The binder covered a surface of nickel superoxide dismutase from Actinomycetota with two parts. One was an N-terminal strand, Q5 to L11, preceded by a loop bearing F4. The other was a helical face carrying the aromatic W68 and W71, along with K64, T72, N91 and K95. Every structure and effect reported here rested on computation, not measurement.

Target sequence: MKLFQPKTVVLAHCDLPCGVYDPAQAKIEALSVKACMEKYAASSDADFKSRSVAIKEERSHQVKEHLWVLWTDYFKPNHFEAYPQLHTLFNDATKLAGAAGTKGTNDVAVADKLIAKIDEIAEIFWATKK

The starting design, an 87-residue minibinder, had no reliably predicted position on the target. Each mutant was made from the current lead, the best design at that point, and compared with it.

Starting sequence: GSYDPYPYLVRNEDGHPVAVNAYTEDDDPDNDDAEGELLVVRNGVLIIFEAKWRDIKRLLERFPKLPKTAEEAKEYIDRVLEAVEEQ

Co-folded model of the target and the binder:
Amino acid sequence: MKLFQPKTVVLAHCDLPCGVYDPAQAKIEALSVKACMEKYAASSDADFKSRSVAIKEERSHQVKEHLWVLWTDYFKPNHFEAYPQLHTLFNDATKLAGAAGTKGTNDVAVADKLIAKIDEIAEIFWATKK
Amino acid sequence: GSYDPYPYLVRNEDGHPVAVNAYTEDDDPDNDDAEGELLVVRNGVLIIFEAKWRDIKRLLERFPKLPKTAEEAKEYIDRVLEAVEEQ
Repeated sequence: MKLFQPKTVVLAHCDLPCGVYDPAQAKIEALSVKACMEKYAASSDADFKSRSVAIKEERSHQVKEHLWVLWTDYFKPNHFEAYPQLHTLFNDATKLAGAAGTKGTNDVAVADKLIAKIDEIAEIFWATKK
Repeated sequence: GSYDPYPYLVRNEDGHPVAVNAYTEDDDPDNDDAEGELLVVRNGVLIIFEAKWRDIKRLLERFPKLPKTAEEAKEYIDRVLEAVEEQ
């Protein structure tokens, strides 16, 4: 039995045309997480609710993958020096994505906090594009 | 600390991150039974492994010397990946 299970392999940057990064990728998935939470709350059908949770968990993992690409590949040491809060923003966003997904909440407030953190990261991202 | 939720960002000669980091979504950093992620950046590719937090910490303790050059980073990452495959 393997102790380490490979989960994901992500290209850290686009090979064509190279260097295309966009925080909207993480935001789209976070909005999908929120939509799944809302559909869960609005339904009384057990099978539909179960499927909504499964999709929510898939999409919350996608949020983390998109954030981690930015965290590890787009942002450089000089950005972390200029924006000392940036590591904390990524860490908080990752924890919120986990709380929204595999750690089991359907609380829309958690998705709203996640989206707000992604918006803060996106603001920094666009500031570094100037 | 024995774990740090922030990624290691060791850069190669081309400026790309070559990082090994560990993360857990559990609020208690001492919960050895928590699920964790080992994040390995190799040549512009992020590879993610799921493991128990205790196993990630034990693996990283085997590699306490952080690389300072691009060649050391490549070897460090390869040795971490080899250790993952051995487990």

## E37→K and L38→A

For the mutant with E37→K and L38→A, we expected weaker binding than the starting design's. These replacements reversed a charge and trimmed a hydrophobic side chain in the binder's third strand. Neither design docked convincingly, so contacts offered no explanation.

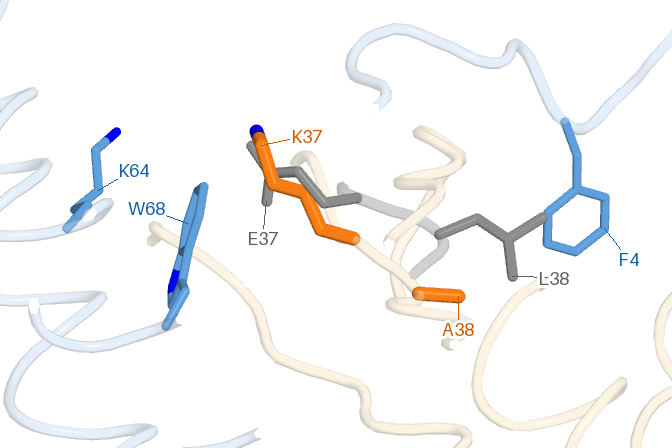
E37→K and L38→A, with old side chains in gray, new ones in orange, and target F4, K64 and W68 in blue. In every panel, a dashed line is a polar contact in that particular model; the text follows the consensus of the predictions, so the two can differ.

## P17→Q and I47→N

Given P17→Q and I47→N, the binder was predicted to bind about as before. In its second strand, Q17 grazed target W71, T72 and F75, while N47 in its fourth brushed target T8. Neither polar replacement was kept.

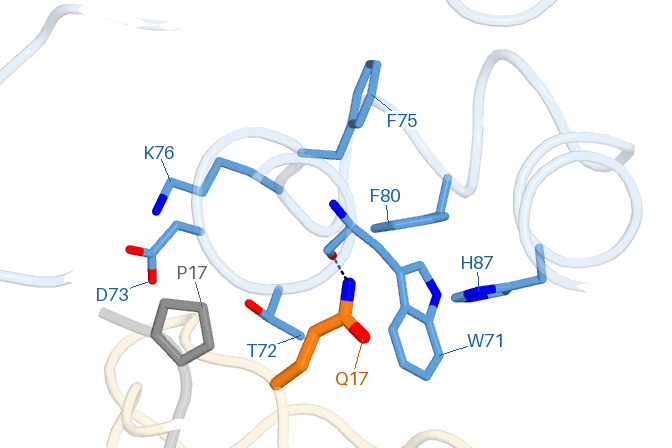
P17→Q with target W71, T72, F75 and nearby residues.

## L9→V

With L9→V introduced, modelled binding stayed about the same. Shortening this first-strand side chain left the binder's placement uncertain, and the starting design remained the current lead.

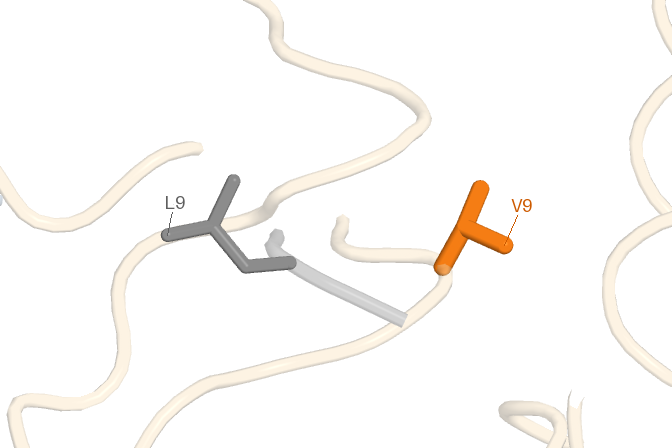
L9→V, with the old binder laid onto the new pose and no target residue close enough to draw.

## L46→M

For the L46→M mutant, we expected stronger binding, and it became the current lead. The binder now had a defined position, with M46 in its fourth strand making a backbone hydrogen bond to target V10 and resting against V10, A12 and W68. Flexible, unbranched methionine may have fitted between the target's strand and helix more easily than leucine, letting the strands pair.

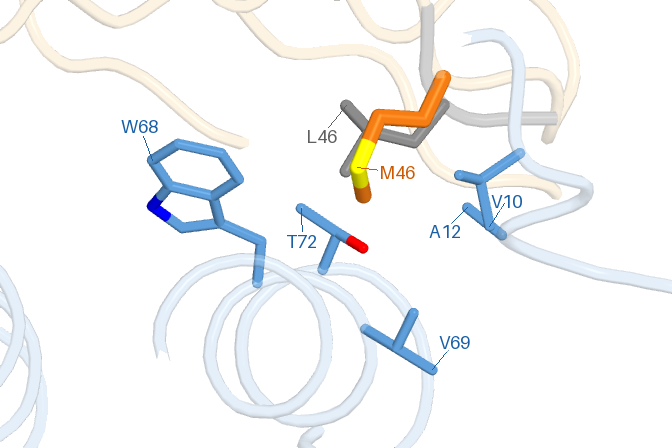
L46→M with target V10, A12 and W68.

## L59→M

Given L59→M, the binder was predicted to bind worse. L59, in its first helix, had leaned on target F4, whereas the mutant could not be placed reliably. Branched leucine perhaps offered the ring a firmer surface, and it was retained.

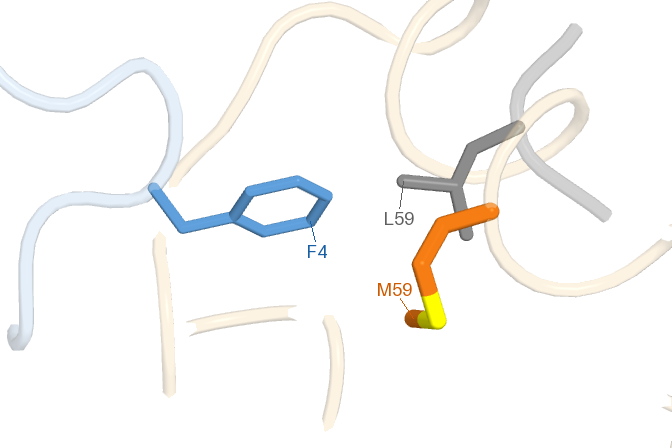
L59→M with target F4.

## Y23→Q

When Y23→Q was introduced, computed binding weakened. The binder's second-strand tyrosine had hydrogen-bonded to target W68 and lain against W68 and T94, but with glutamine no dependable complex emerged. An amide can form hydrogen bonds, yet probably could not replace the ring's reach and flat surface. Y23 stayed.

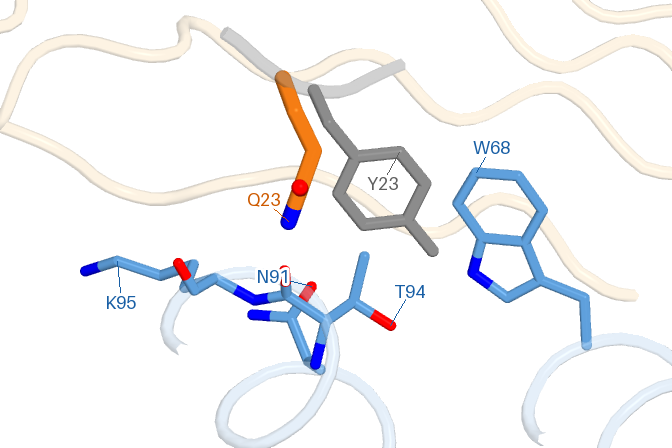
Y23→Q with target W68, N91, T94 and K95.

## E25→Q

For the E25→Q mutant, we expected binding on par with the current lead's. The binder's loop glutamate had formed a salt bridge with target K64 and a backbone hydrogen bond to T102, whereas glutamine only skimmed those residues and G98. Binder Q87 also lost its backbone bond with target L3. These interactions thus seemed dispensable, though the replacement was not adopted.

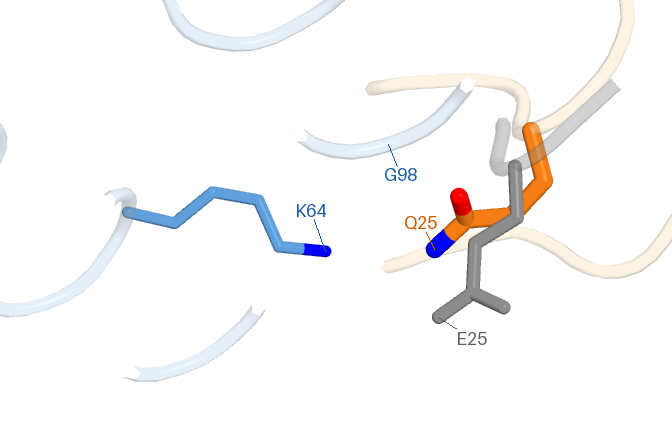
E25→Q with target K64 and G98.

## Y8→Q and E25→K

Given Y8→Q and E25→K, the binder was predicted to bind worse, and its placement became uncertain. The first replacement removed a first-strand ring that had grazed target W71, and the second put a positive charge where glutamate had paired with target K64. Repulsion was plausible, but the two effects could not be separated. Both replacements were dropped.

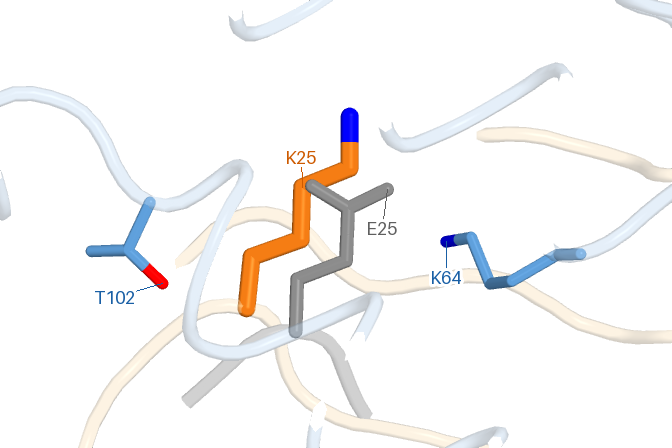
E25→K with target K64 and T102.

## I48→V

With I48→V introduced, predicted binding improved, and the mutant became the current lead. Like isoleucine, this fourth-strand valine made backbone hydrogen bonds with target K7 and T8 and sat against T8 and W68. A smaller side chain may have suited that space, although these unchanged contacts did not show why. Binder E25 meanwhile lost its bonds to target K64 and T102.

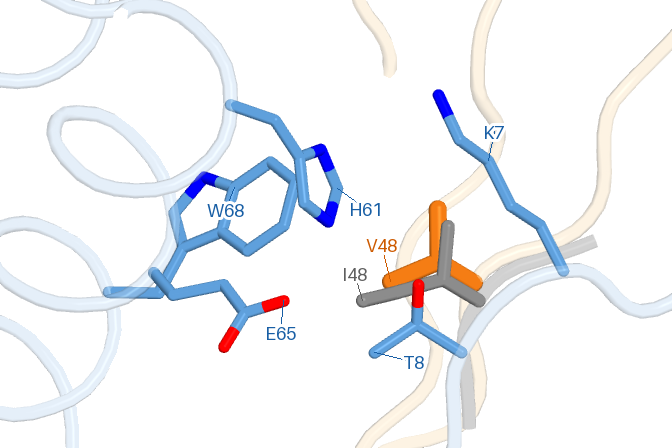
I48→V with target K7, T8 and W68.

## Y8→F and E25→Q

For the mutant with Y8→F and E25→Q, we expected stronger binding, and both were carried forward. Binder F8, lacking the hydroxyl, had no persistent contact where tyrosine had brushed target W71. Q25 settled against target G98, whereas glutamate had only grazed T102, and binder R11 came away from target P77. Neither replacement could be credited alone, and E25→Q had been neutral in an earlier lead.

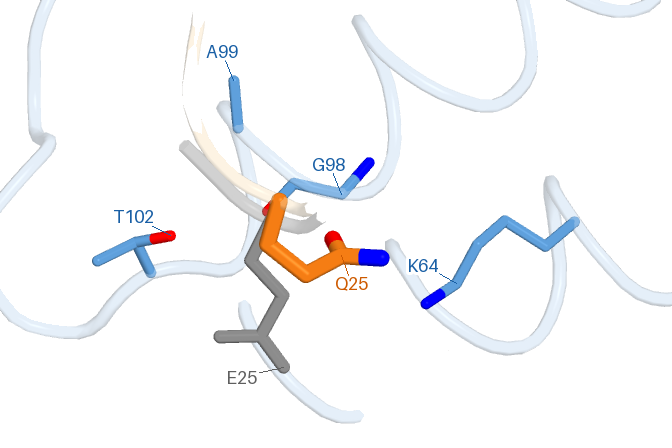
E25→Q with target K64, G98, A99 and T102.

## L38→M and L39→M

Given L38→M and L39→M, the binder was predicted to bind worse. In its third strand, residue 38 still met target F4 and residue 39 still met target W68 and W71, while binder S2 gained contact with target K95. The contacts left the decline unexplained, and both leucines stayed.

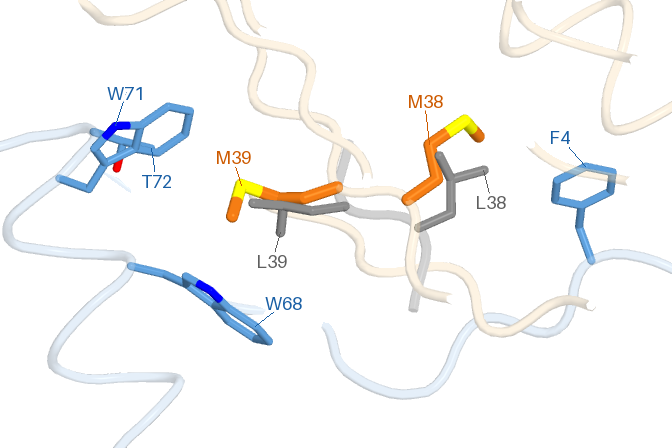
L38→M and L39→M with target F4, W68, W71 and T72.

## T24→W

When T24→W was introduced, computed binding weakened sharply, and the mutant was set aside. Either side chain at this second-strand position hardly reached target K95. Elsewhere, binder L9 and A19 lost contact with target W71, and binder Y23 lost its hydrogen bond to target W68. The bulky indole may have shifted the sheet away from those rings, a cost apparently not repaid by new salt bridges from binder R11 and E37 to target D73 and K7, respectively.

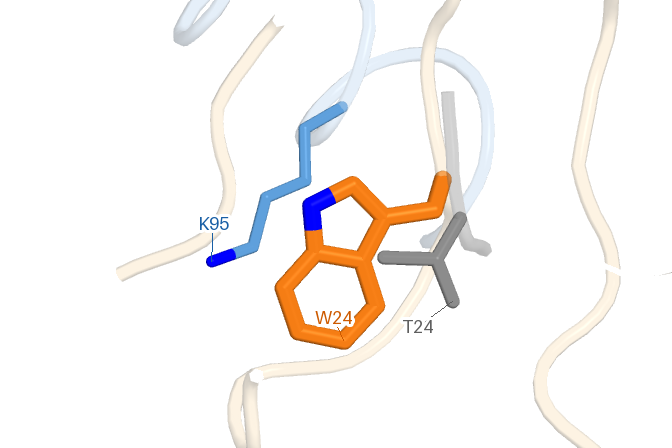
T24→W with target K95.

## T24→D and L39→W

For the mutant with T24→D and L39→W, we expected far weaker binding, and neither was kept. Despite its negative charge, binder D24 only grazed target K95, as threonine had. W39 retained leucine's contacts with target W68 and W71. Crowding by the indole or aspartate's poor fit in strands might have mattered, but the contacts established neither.

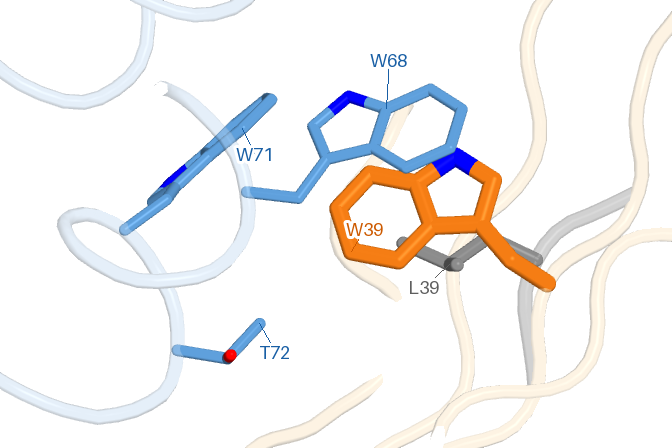
L39→W with target W68, W71 and T72.

## V48→S

Given V48→S, the binder was predicted to bind better and became the current lead. Valine had by then kept only its backbone bond with target K7 and its contact with W68. Serine preserved both, restored backbone pairing with target T8, and added hydrogen bonds to that residue's backbone and side chain. Its small hydroxyl probably helped fasten the paired strands. Binder E37 also gained contact with target W68, and binder M46 with target V69.

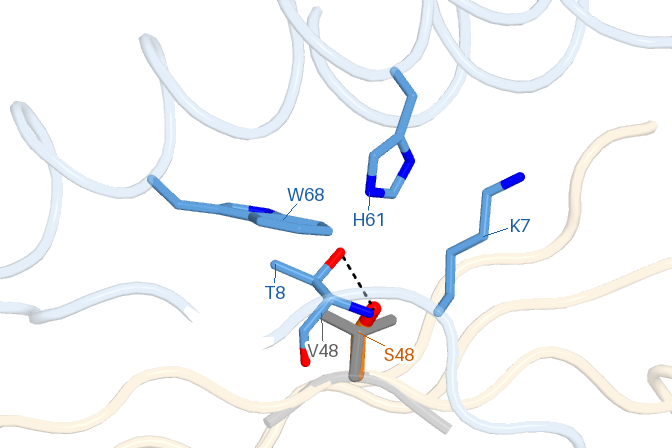
V48→S with target K7, T8, H61 and W68.

## T24→I and L59→V

With T24→I and L59→V introduced, modelled binding improved, and both entered the current lead. Binder residue 24 still just brushed target K95, residue 59 still rested on target F4, and M46 lost its contact with target V69. Isoleucine's preference for strands may have helped, but the contacts neither explained the gain nor singled out a replacement.

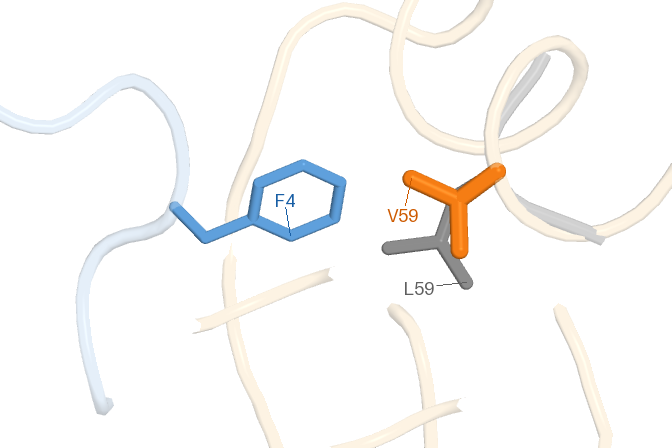
L59→V with target F4.

## I24→T and S48→V

For the mutant with I24→T and S48→V, we expected far weaker binding, and it was discarded. Binder residue 24 remained marginal beside target K95, while residue 48 lost its hydrogen bonds with target T8. Binder Y23 and F49 came away from target K95 and Q5, respectively, and Q25 lost a hydrogen bond to target K64, although M46 gained backbone pairing and contact with target V9. The result fitted a role for serine's hydroxyl without isolating it.

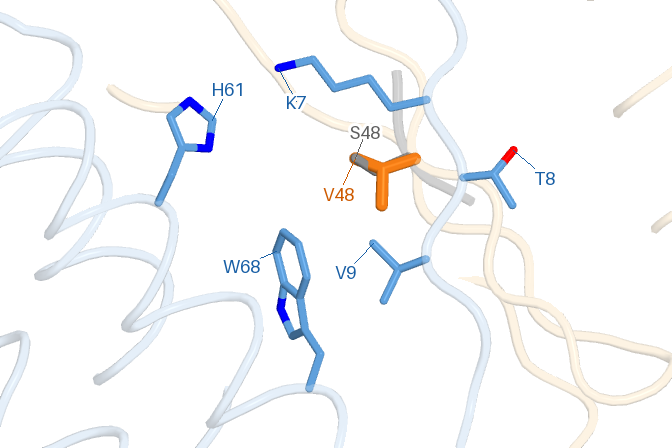
S48→V with target K7, T8, V9 and W68.

## The final design

The best design was the lead obtained with T24→I and L59→V, which also carried Y8→F, E25→Q, L46→M and, by way of valine, I48→S. It had a confidently modelled interface and was predicted to bind far better than the start.

Final sequence: GSYDPYPFLVRNEDGHPVAVNAYIQDDDPDNDDAEGELLVVRNGVMISFEAKWRDIKRVLERFPKLPKTAEEAKEYIDRVLEAVEEQ

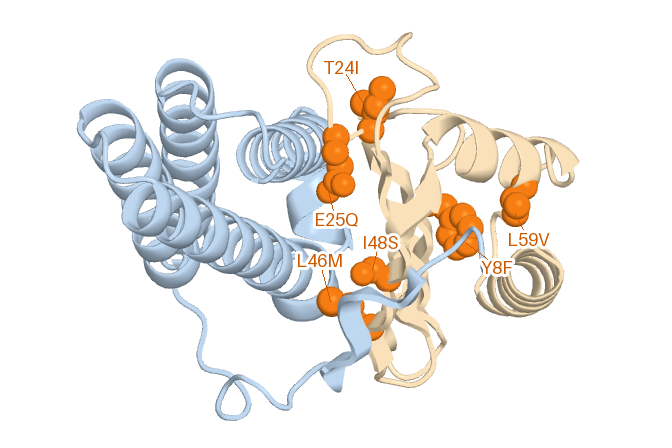
The whole final complex, with the target in pale blue, the binder in pale orange, and side chains that differ from the start as orange spheres.

## What the target wanted

The predictions favored a binder strand that paired with the target's N-terminal stretch through the backbones of G44, M46, S48 and E50. Position 46 did best with flexible methionine against target W68, and position 48 with a small hydroxyl side chain that bonded to target T8.

Over the helical face, they favored aliphatic binder residues L9, A19 and L39 against target W71, and a tyrosine at 23 that both covered and hydrogen-bonded to target W68. Target F4 sat in a largely hydrophobic cluster including binder F49, I56, V59 and V84, with branched side chains apparently preferred at 59.

Salt bridges seemed less valuable than strand pairing and packing around these rings. The predictions argued against glutamine at 23, tryptophan at 24 and methionine at 59. They also disfavored lysine at 25 or 37, aspartate at 24 and replacing the leucines at 38 and 39, although those changes were tested only in pairs.